# Mutations of a minibinder against a glutaredoxin family protein

The target was a glutaredoxin family protein from Acidobacteriota.

Target sequence: MIKMYTTTTCSDCRRAKKFLGEQGIAYEEINIEEQEGAAEHVMKINDGKRKVPTFEIGGRAFALSPYDERTLRAELSLNRH

Starting minibinder sequence: SPAIAYTYFYYYYIIKYMVKKNPNNAEKYIDIIDDYISEIYDILDNDKDLSTITRKLLKIALKLLQDLAKKLIKSLKQ

Predicted starting complex, target first:
């Protein structure tokens, strides 16, 4: 299961969603402005910063802000199950 | 200092003007607005010495920037 933490206005998030959609990869989108506790969760992961997109894949959590497709591909390859 | 909040109001009005002059650059303006939104959140979340009035002003600027970005994003879906 892939979780992606986003905001409505996040440009990097739109780029990430476009890539995952093109690859046919399923993910759960969690908008940190809409879901209670989500912003705090992202801040815990990111040393007090609301970095979006933030991913949770295979028990690992990391931000891609700015978005880097190469890095996302690498993380997806490491956690294919 | 309330001065930092006025900086973001200034950016909001400049971007709003720029959008009217060149609507074909919507994606670029969304990126710029989103950077400012992130800066405001960082200040609100992490600046422990922020005055009550400055915090209120930053929240207003944040709302304006969010609304402008949402409007631009909606226009891209057309």
């Amino acid at each position: 299961m892939i979780k992606m933490y986003t905001t409505t206005t996040c440009s990097d998030c739109r780029r990430a969603k476009k890539f995952l959609g093109e690859q046919g990869i399923a993910y759960e989108e969690i908008n940190i402005e809409e879901q209670e506790g989500a912003a705090e969760h992202v801040m815990k992961i990111n040393d007090g910063k609301r970095k979006v997109p933030t991913f949770e894949i295979g028990g690992r959590a990391f931000a891609l802000s700015p978005y880097d497709e190469r890095t996302l591909r690498a993380e997806l390859s490491l956690n294919r199950h | 200092s309330p001065a930092i909040a006025y900086t973001y109001f200034y950016y909001y009005y400049i971007i709003k003007y720029m959008v009217k002059k060149n609507p074909n650059n919507a994606e670029k303006y969304i990126d710029i607005i989103d950077d400012y939104i992130s800066e405001i959140y960082d200040i609100l979340d992490n600046d422990k010495d922020l005055s009550t009035i400055t915090r209120k002003l930053l929240k207003i600027a944040l709302k304006l920037l969010q609304d402008l970005a949402k409007k631009l994003i909606k226009s891209l879906k057309q």

All structures and outcomes described here were predicted computationally, and none was verified by experiment.

## Asn46His and Lys71Pro

The first candidate combined Asn46His in binder helix 2 with Lys71Pro in helix 3, and it scored above the starting design. His46 kept the hydrogen bond that asparagine had made to the backbone of target Gly48, while position 71 had no lasting target contact as either residue. Elsewhere, binder Ile73 came to rest against target Thr8, and packing was lost between binder Asp45, Ala69 and Lys70 and target Met43, Thr9 and Thr8, respectively. Proline tends to bend a helix and may have shifted helix 3, but neither mutation could be credited alone. Both were carried forward, and this design became the incumbent.

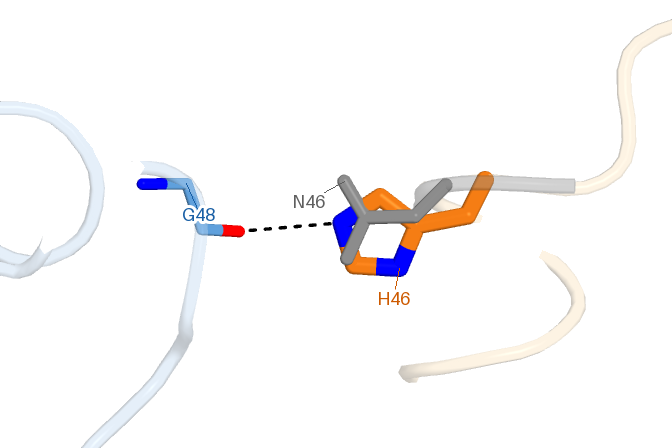
Asn46His beside target Gly48, with the old side chain in gray, the new one in orange and target residues in blue. Throughout, dashed lines are the polar contacts of just the one model drawn; the text goes by what most predictions agree on, which may be fewer bonds.

## Gln66His

Gln66His, in helix 3, was computed to be strongly unfavorable. Glutamine had formed a hydrogen bond with target Glu33, whereas the histidine candidate could not be placed reliably on the target. A rigid imidazole ring may have fitted poorly in the space used by the flexible amide. The incumbent was retained.

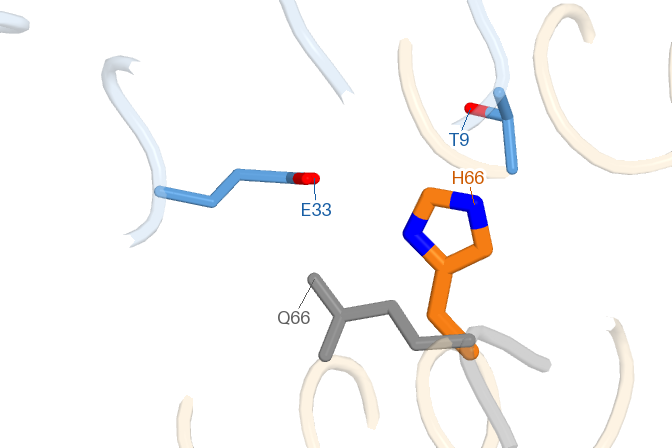
Gln66His, laid onto the earlier design's pose, with target Thr9 and Glu33.

## Tyr41Phe and Leu76Lys

Predicted binding was sharply reduced by Tyr41Phe together with Leu76Lys, and the pair was discarded. In helix 2, Tyr41 had hydrogen-bonded to target Glu33 and lain against both Glu33 and Arg50; in helix 3, Leu76 had touched target Arg14. The candidate had no dependable binding arrangement. Phenylalanine lacks the hydroxyl needed for that hydrogen bond, and lysine could bring a positive charge near the arginine, so either mutation might have been responsible.

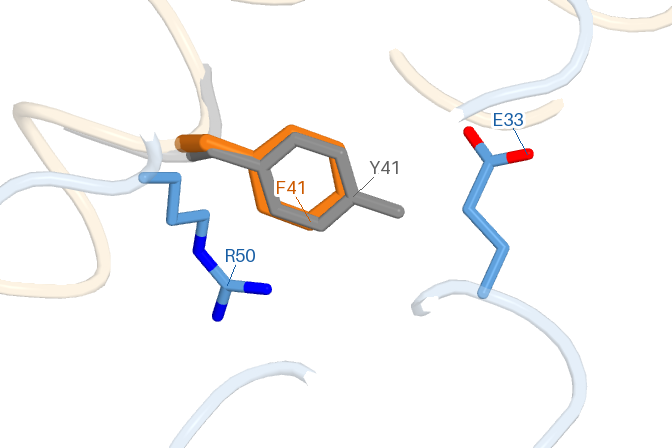
Tyr41Phe with target Glu33 and Arg50.

## Ser38Met

Ser38Met was predicted to boost binding and entered the incumbent. The short serine in helix 2 had made no persistent contact, but methionine reached target Arg50. Although charged at its tip, arginine offers a stretch of nonpolar carbon, and the gain probably came from covering some of the target's surface with a longer hydrophobic side chain.

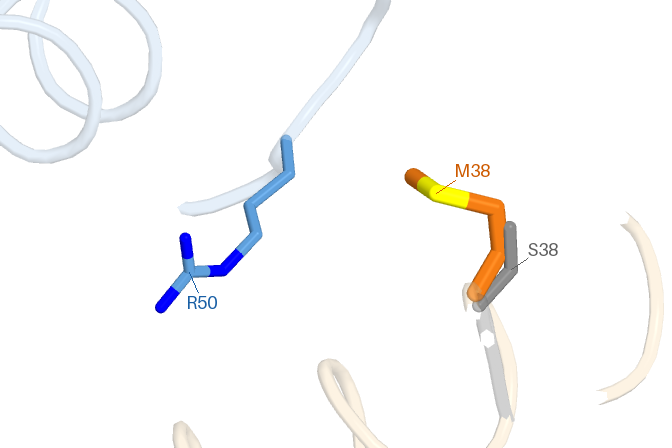
Ser38Met with target Arg50.

## Tyr41Lys

The Tyr41Lys candidate scored far below the incumbent and was set aside. Lysine replaced the hydrogen bond to target Glu33 with a salt bridge and still lay against Arg50, but it no longer packed against Glu33. Binder Gln66 also lost its hydrogen bond to that glutamate. New salt bridges from binder Glu27 to target Arg14 and from binder Asp31 to target Arg15 did not compensate. The site appeared to suit a neutral ring bearing a hydroxyl, which could engage the glutamate without placing a like charge beside Arg50.

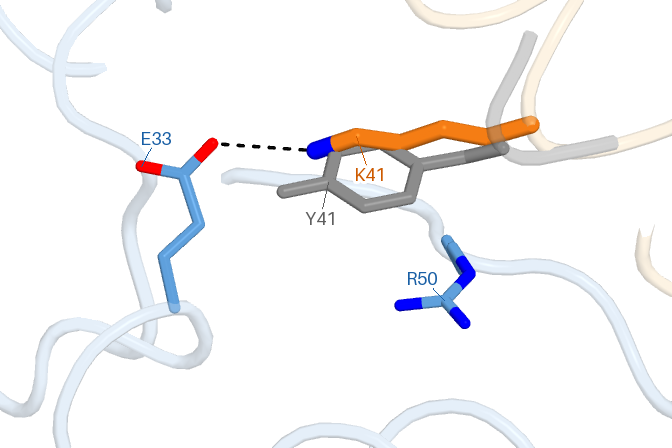
Tyr41Lys with target Glu33 and Arg50.

## Ala69Thr

Ala69Thr, in helix 3, was predicted to diminish binding greatly and was not kept. Alanine had only grazed target Thr9, whereas threonine packed against it, so the contacts alone did not explain the loss. A side chain branched at its β-carbon may have crowded this spot or strained the helix.

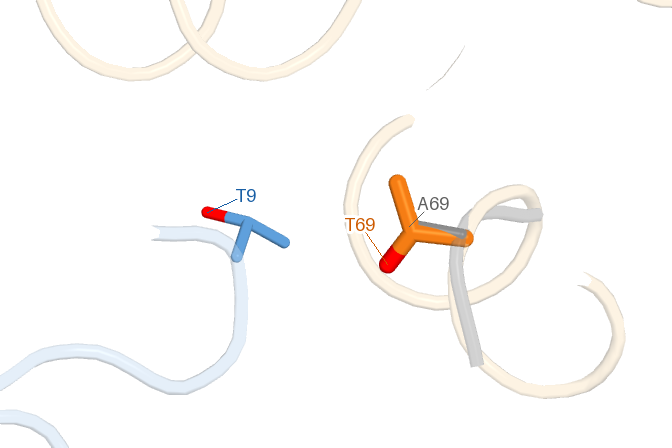
Ala69Thr with target Thr9.

## Met38Asp

With Met38Asp, predicted binding was much reduced, and methionine stayed in place. Aspartate gave up the packing against target Arg50 and formed no stable contact of its own, despite its complementary charge. The salt bridge from binder Asp42 to target Lys49 also disappeared. Like serine, aspartate was probably too short and polar to do the work of methionine.

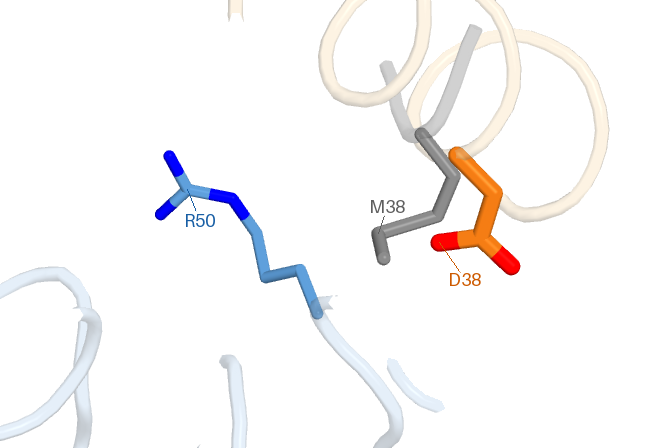
Met38Asp with target Arg50.

## Asp34Tyr

Asp34Tyr, in helix 2, left predicted binding essentially unchanged. Aspartate had packed against target Thr9 and hydrogen-bonded to it; tyrosine lost the bond but spread across Thr9, Cys10 and Val52. Binder Ile30 also met Thr9, while binder Asp31 lost its salt bridge to target Arg14 and binder Asp45 its packing on target Arg50. Broader surface coverage seemed to offset these losses, and the incumbent stood.

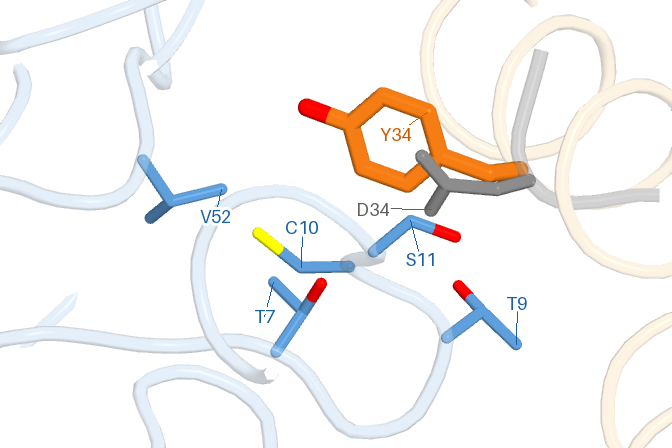
Asp34Tyr with target Thr7, Thr9, Cys10, Ser11 and Val52.

## Asp45Asn

Asp45Asn was computed to be highly unfavorable and was rejected. In helix 2, Asp45 had rested against target Arg50 and formed a salt bridge with it, and with asparagine the complex could no longer be modelled with confidence. Because the two side chains are nearly the same size and shape, the missing negative charge was the likeliest cause.

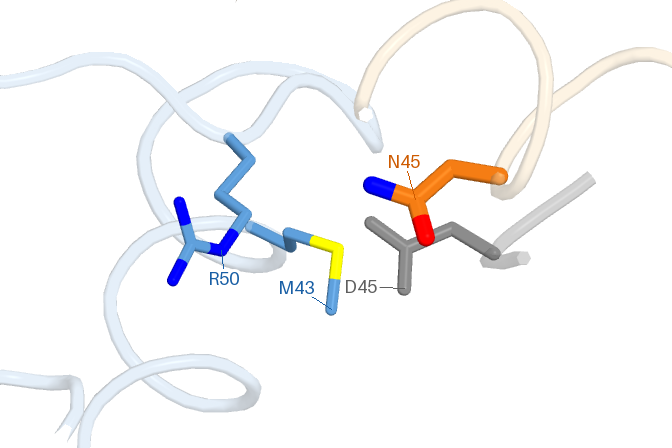
Asp45Asn with target Met43 and Arg50.

## Ala69Gly

The Ala69Gly candidate scored about level with the incumbent and did not replace it. Glycine, like alanine, only brushed target Thr9. Binder Met38 and Asp45 stopped packing against target Arg50, and binder Asp42 lost its salt bridge to target Lys49, at no evident net cost. Taken with the threonine result, this suggested that position 69 mainly needed to stay small.

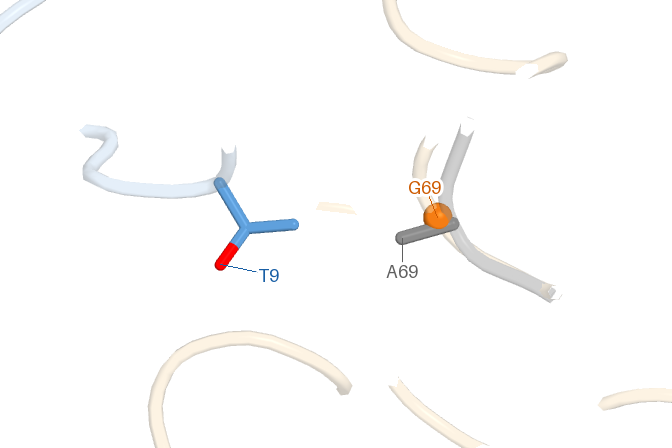
Ala69Gly with target Thr9.

## Ile37Val

Predicted binding was improved by Ile37Val, in helix 2, and the mutation was carried forward. Isoleucine had packed against target Thr9, which the shorter valine scarcely reached. Nearby, however, binder Asp34 gained contact with target Cys10 and a hydrogen bond to the backbone of Ser11, and binder Asp31 formed a salt bridge with target Arg15. Binder Asp45 lost its packing on target Arg50 but kept the salt bridge. Removing one carbon may have let helix 2 settle more closely against the loop carrying Thr9 and Cys10.

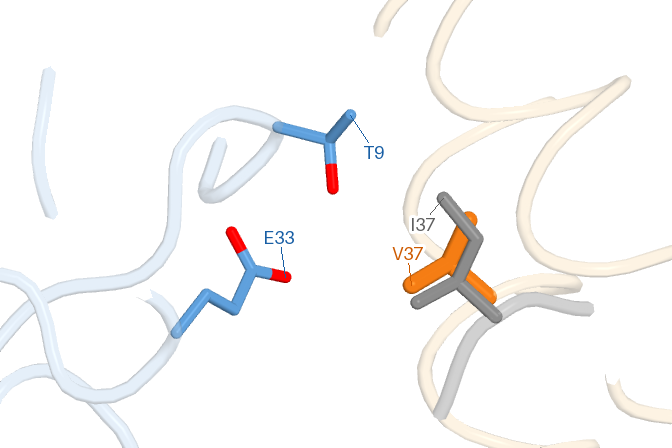
Ile37Val with target Thr9 and Glu33.

## Ile60Glu and Lys77Ala

Together, Ile60Glu and Lys77Ala were computed to be roughly neutral, and neither was adopted. Both positions lay in helix 3 and had no sustained contact with the target before or after mutation, consistent with the lack of effect.

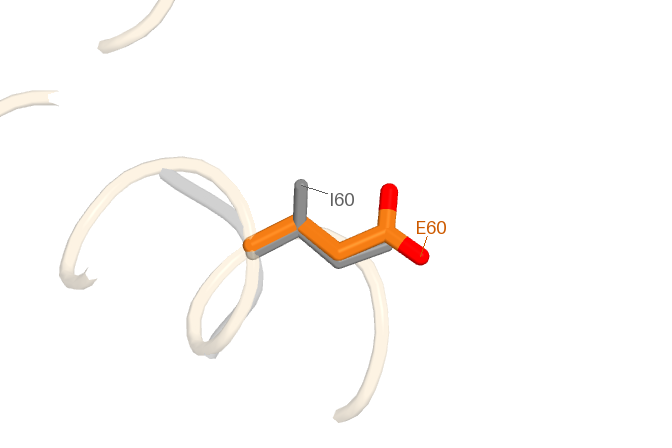
Ile60Glu, with no target residue close enough to be drawn.

## Asp45Gly and His46Tyr

The candidate bearing Asp45Gly and His46Tyr scored far below the incumbent and was dropped. Glycine abolished the salt bridge to target Arg50. Tyr46 preserved the hydrogen bond to the backbone of target Gly48 and added packing against Gly48 and Lys49. Binder Met38 also reached target Val52, while binder Lys70 left target Thr8. The mutations were not separated, but the earlier Asp45Asn result pointed to the lost carboxylate as a probable cause.

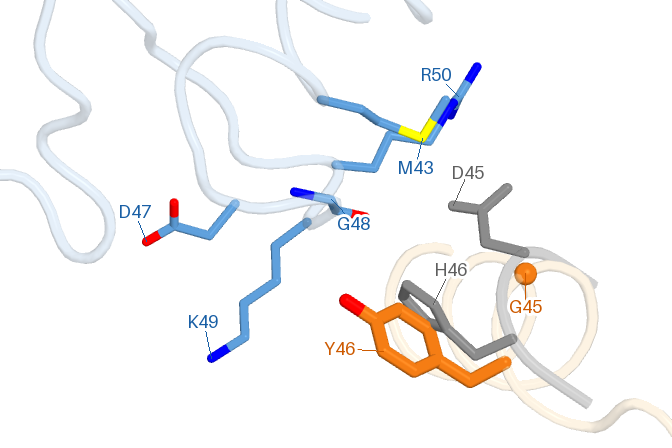
His46Tyr and Asp45Gly with target Met43, Asp47, Gly48, Lys49 and Arg50.

## Tyr41Leu

Tyr41Leu was predicted to diminish binding severely, so tyrosine remained. No credible placement on the target emerged. Leucine could neither donate a hydrogen bond to target Glu33 nor present a flat ring to Glu33 and Arg50. With the phenylalanine and lysine candidates, this suggested a need for both the ring and its hydroxyl, although phenylalanine had only been tested alongside another mutation.

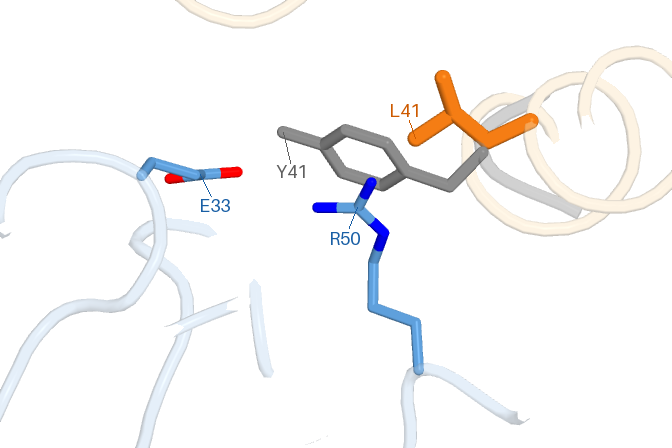
Tyr41Leu, laid onto the earlier design's pose, with target Glu33 and Arg50.

## Ile60Glu

On its own, Ile60Glu made no appreciable difference to predicted binding. Neither the hydrophobic side chain nor the acidic one engaged the target, and the incumbent was kept.

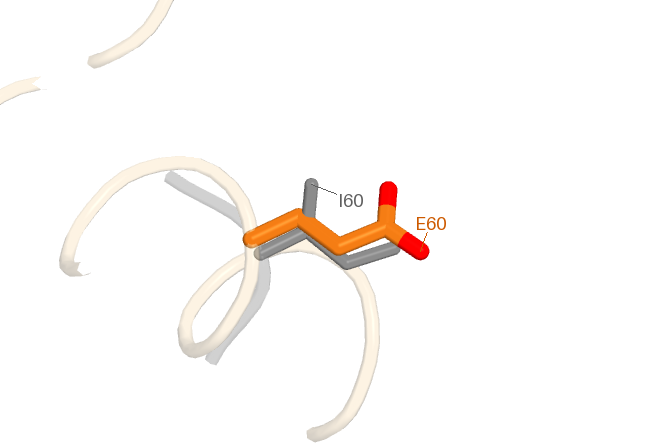
Ile60Glu, with no target residue near enough to appear.

## Lys77Ala

Lys77Ala alone was computed to be strongly unfavorable and was not taken further. Lys77, near the end of helix 3, had held no regular contact with the target, yet the candidate's position on the target became uncertain. The contacts did not account for this, nor for why the same mutation had been tolerated alongside Ile60Glu.

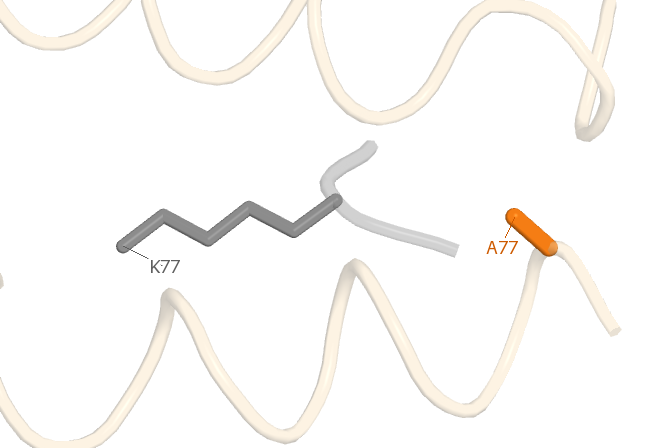
Lys77Ala, laid onto the earlier design's pose, with no target residue close enough to be drawn.

## Ile53Glu and Gln66Thr

Ile53Glu with Gln66Thr, both in helix 3, scored above the incumbent and replaced it. Position 53 stayed clear of the target as either residue. Thr66 exchanged the glutamine's hydrogen bond to target Glu33 for packing against target Thr8, while binder Met38 lost contact with target Arg50 and binder Leu76 with target Arg14. The hydrogen bond was thus dispensable in this setting, and compact threonine may have fitted where histidine had not. A contribution from Glu53 could not be excluded.

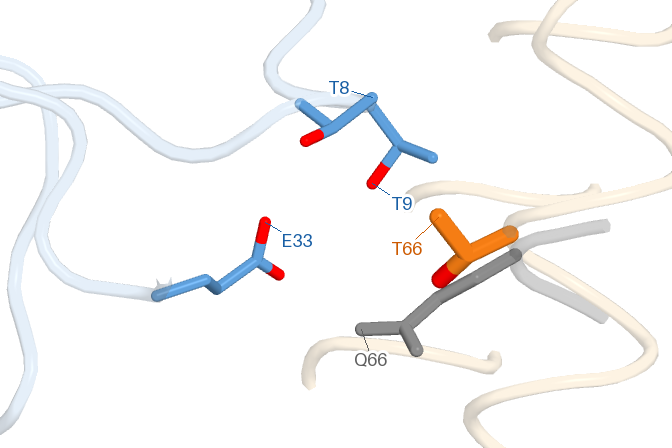
Gln66Thr with target Thr8, Thr9 and Glu33.

## Ile14Lys and Ile60Glu

Predicted binding was about the same after Ile14Lys, in helix 1, was combined with Ile60Glu, in helix 3. Neither position contacted the target consistently, before or after. Binder Leu76 regained its contact with target Arg14 without a clear benefit, and the incumbent was retained.

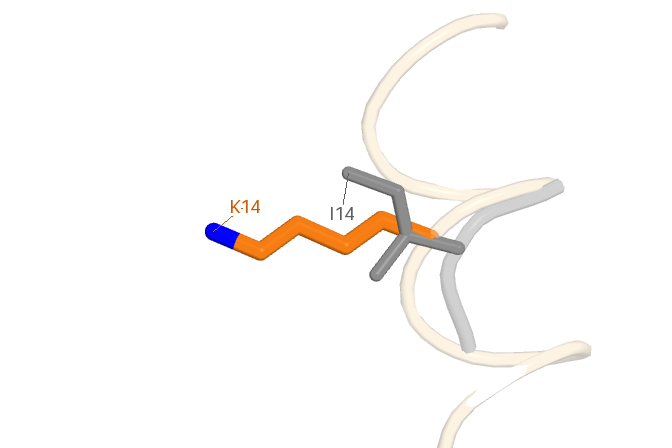
Ile14Lys, with no target residue close enough to be drawn.

## The final design

The best design was the candidate that introduced Ile53Glu and Gln66Thr, which also carried Ile37Val, Ser38Met, Asn46His and Lys71Pro. It scored far above the starting design, and its interface was predicted with confidence.

Final sequence: SPAIAYTYFYYYYIIKYMVKKNPNNAEKYIDIIDDYVMEIYDILDHDKDLSTETRKLLKIALKLLTDLAKPLIKSLKQ

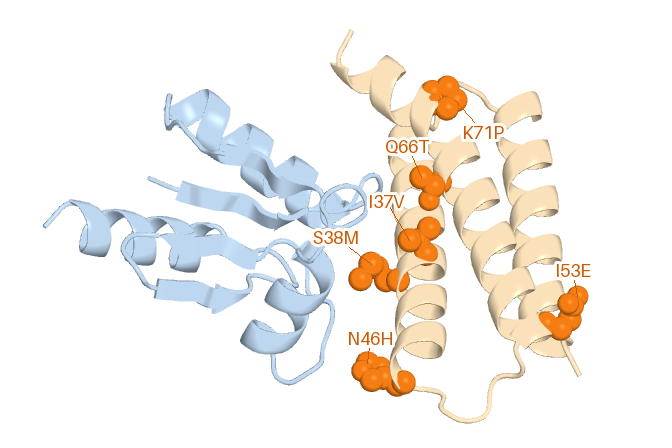
The final complex, with the target in pale blue, the binder in pale orange and side chains that differ from the start as orange spheres.

## What the predictions favored

Binder helix 2 carried most of the interface. The clearest preferences were for tyrosine at position 41, hydrogen-bonded to target Glu33 and lying against Arg50, and for a negative charge at position 45, where aspartate paired with Arg50 and touched Met43. Position 38 favored the long, nonpolar methionine, which finally rested on target Val52, and position 37 favored valine over isoleucine. Binder Asp34 hydrogen-bonded to target Thr9 and the Ser11 backbone, although tyrosine had done about as well there in an earlier design. Binder Asp31 engaged target Ser11 and Arg14, binder Ile30 lay against Arg14, and binder His46 bonded to the backbone of target Gly48.

Helix 3 met target Thr8 through Thr66, Lys70 and Ile73. The predictions favored a small residue at position 69 and were compatible with a compact one at 66, while position 60, away from the target, accepted either isoleucine or glutamate. They argued against replacing Tyr41, removing the charge of Asp45, or introducing aspartate at 38, histidine at 66 or threonine at 69. Lys77Ala on its own was also disfavored, for reasons the interface did not reveal.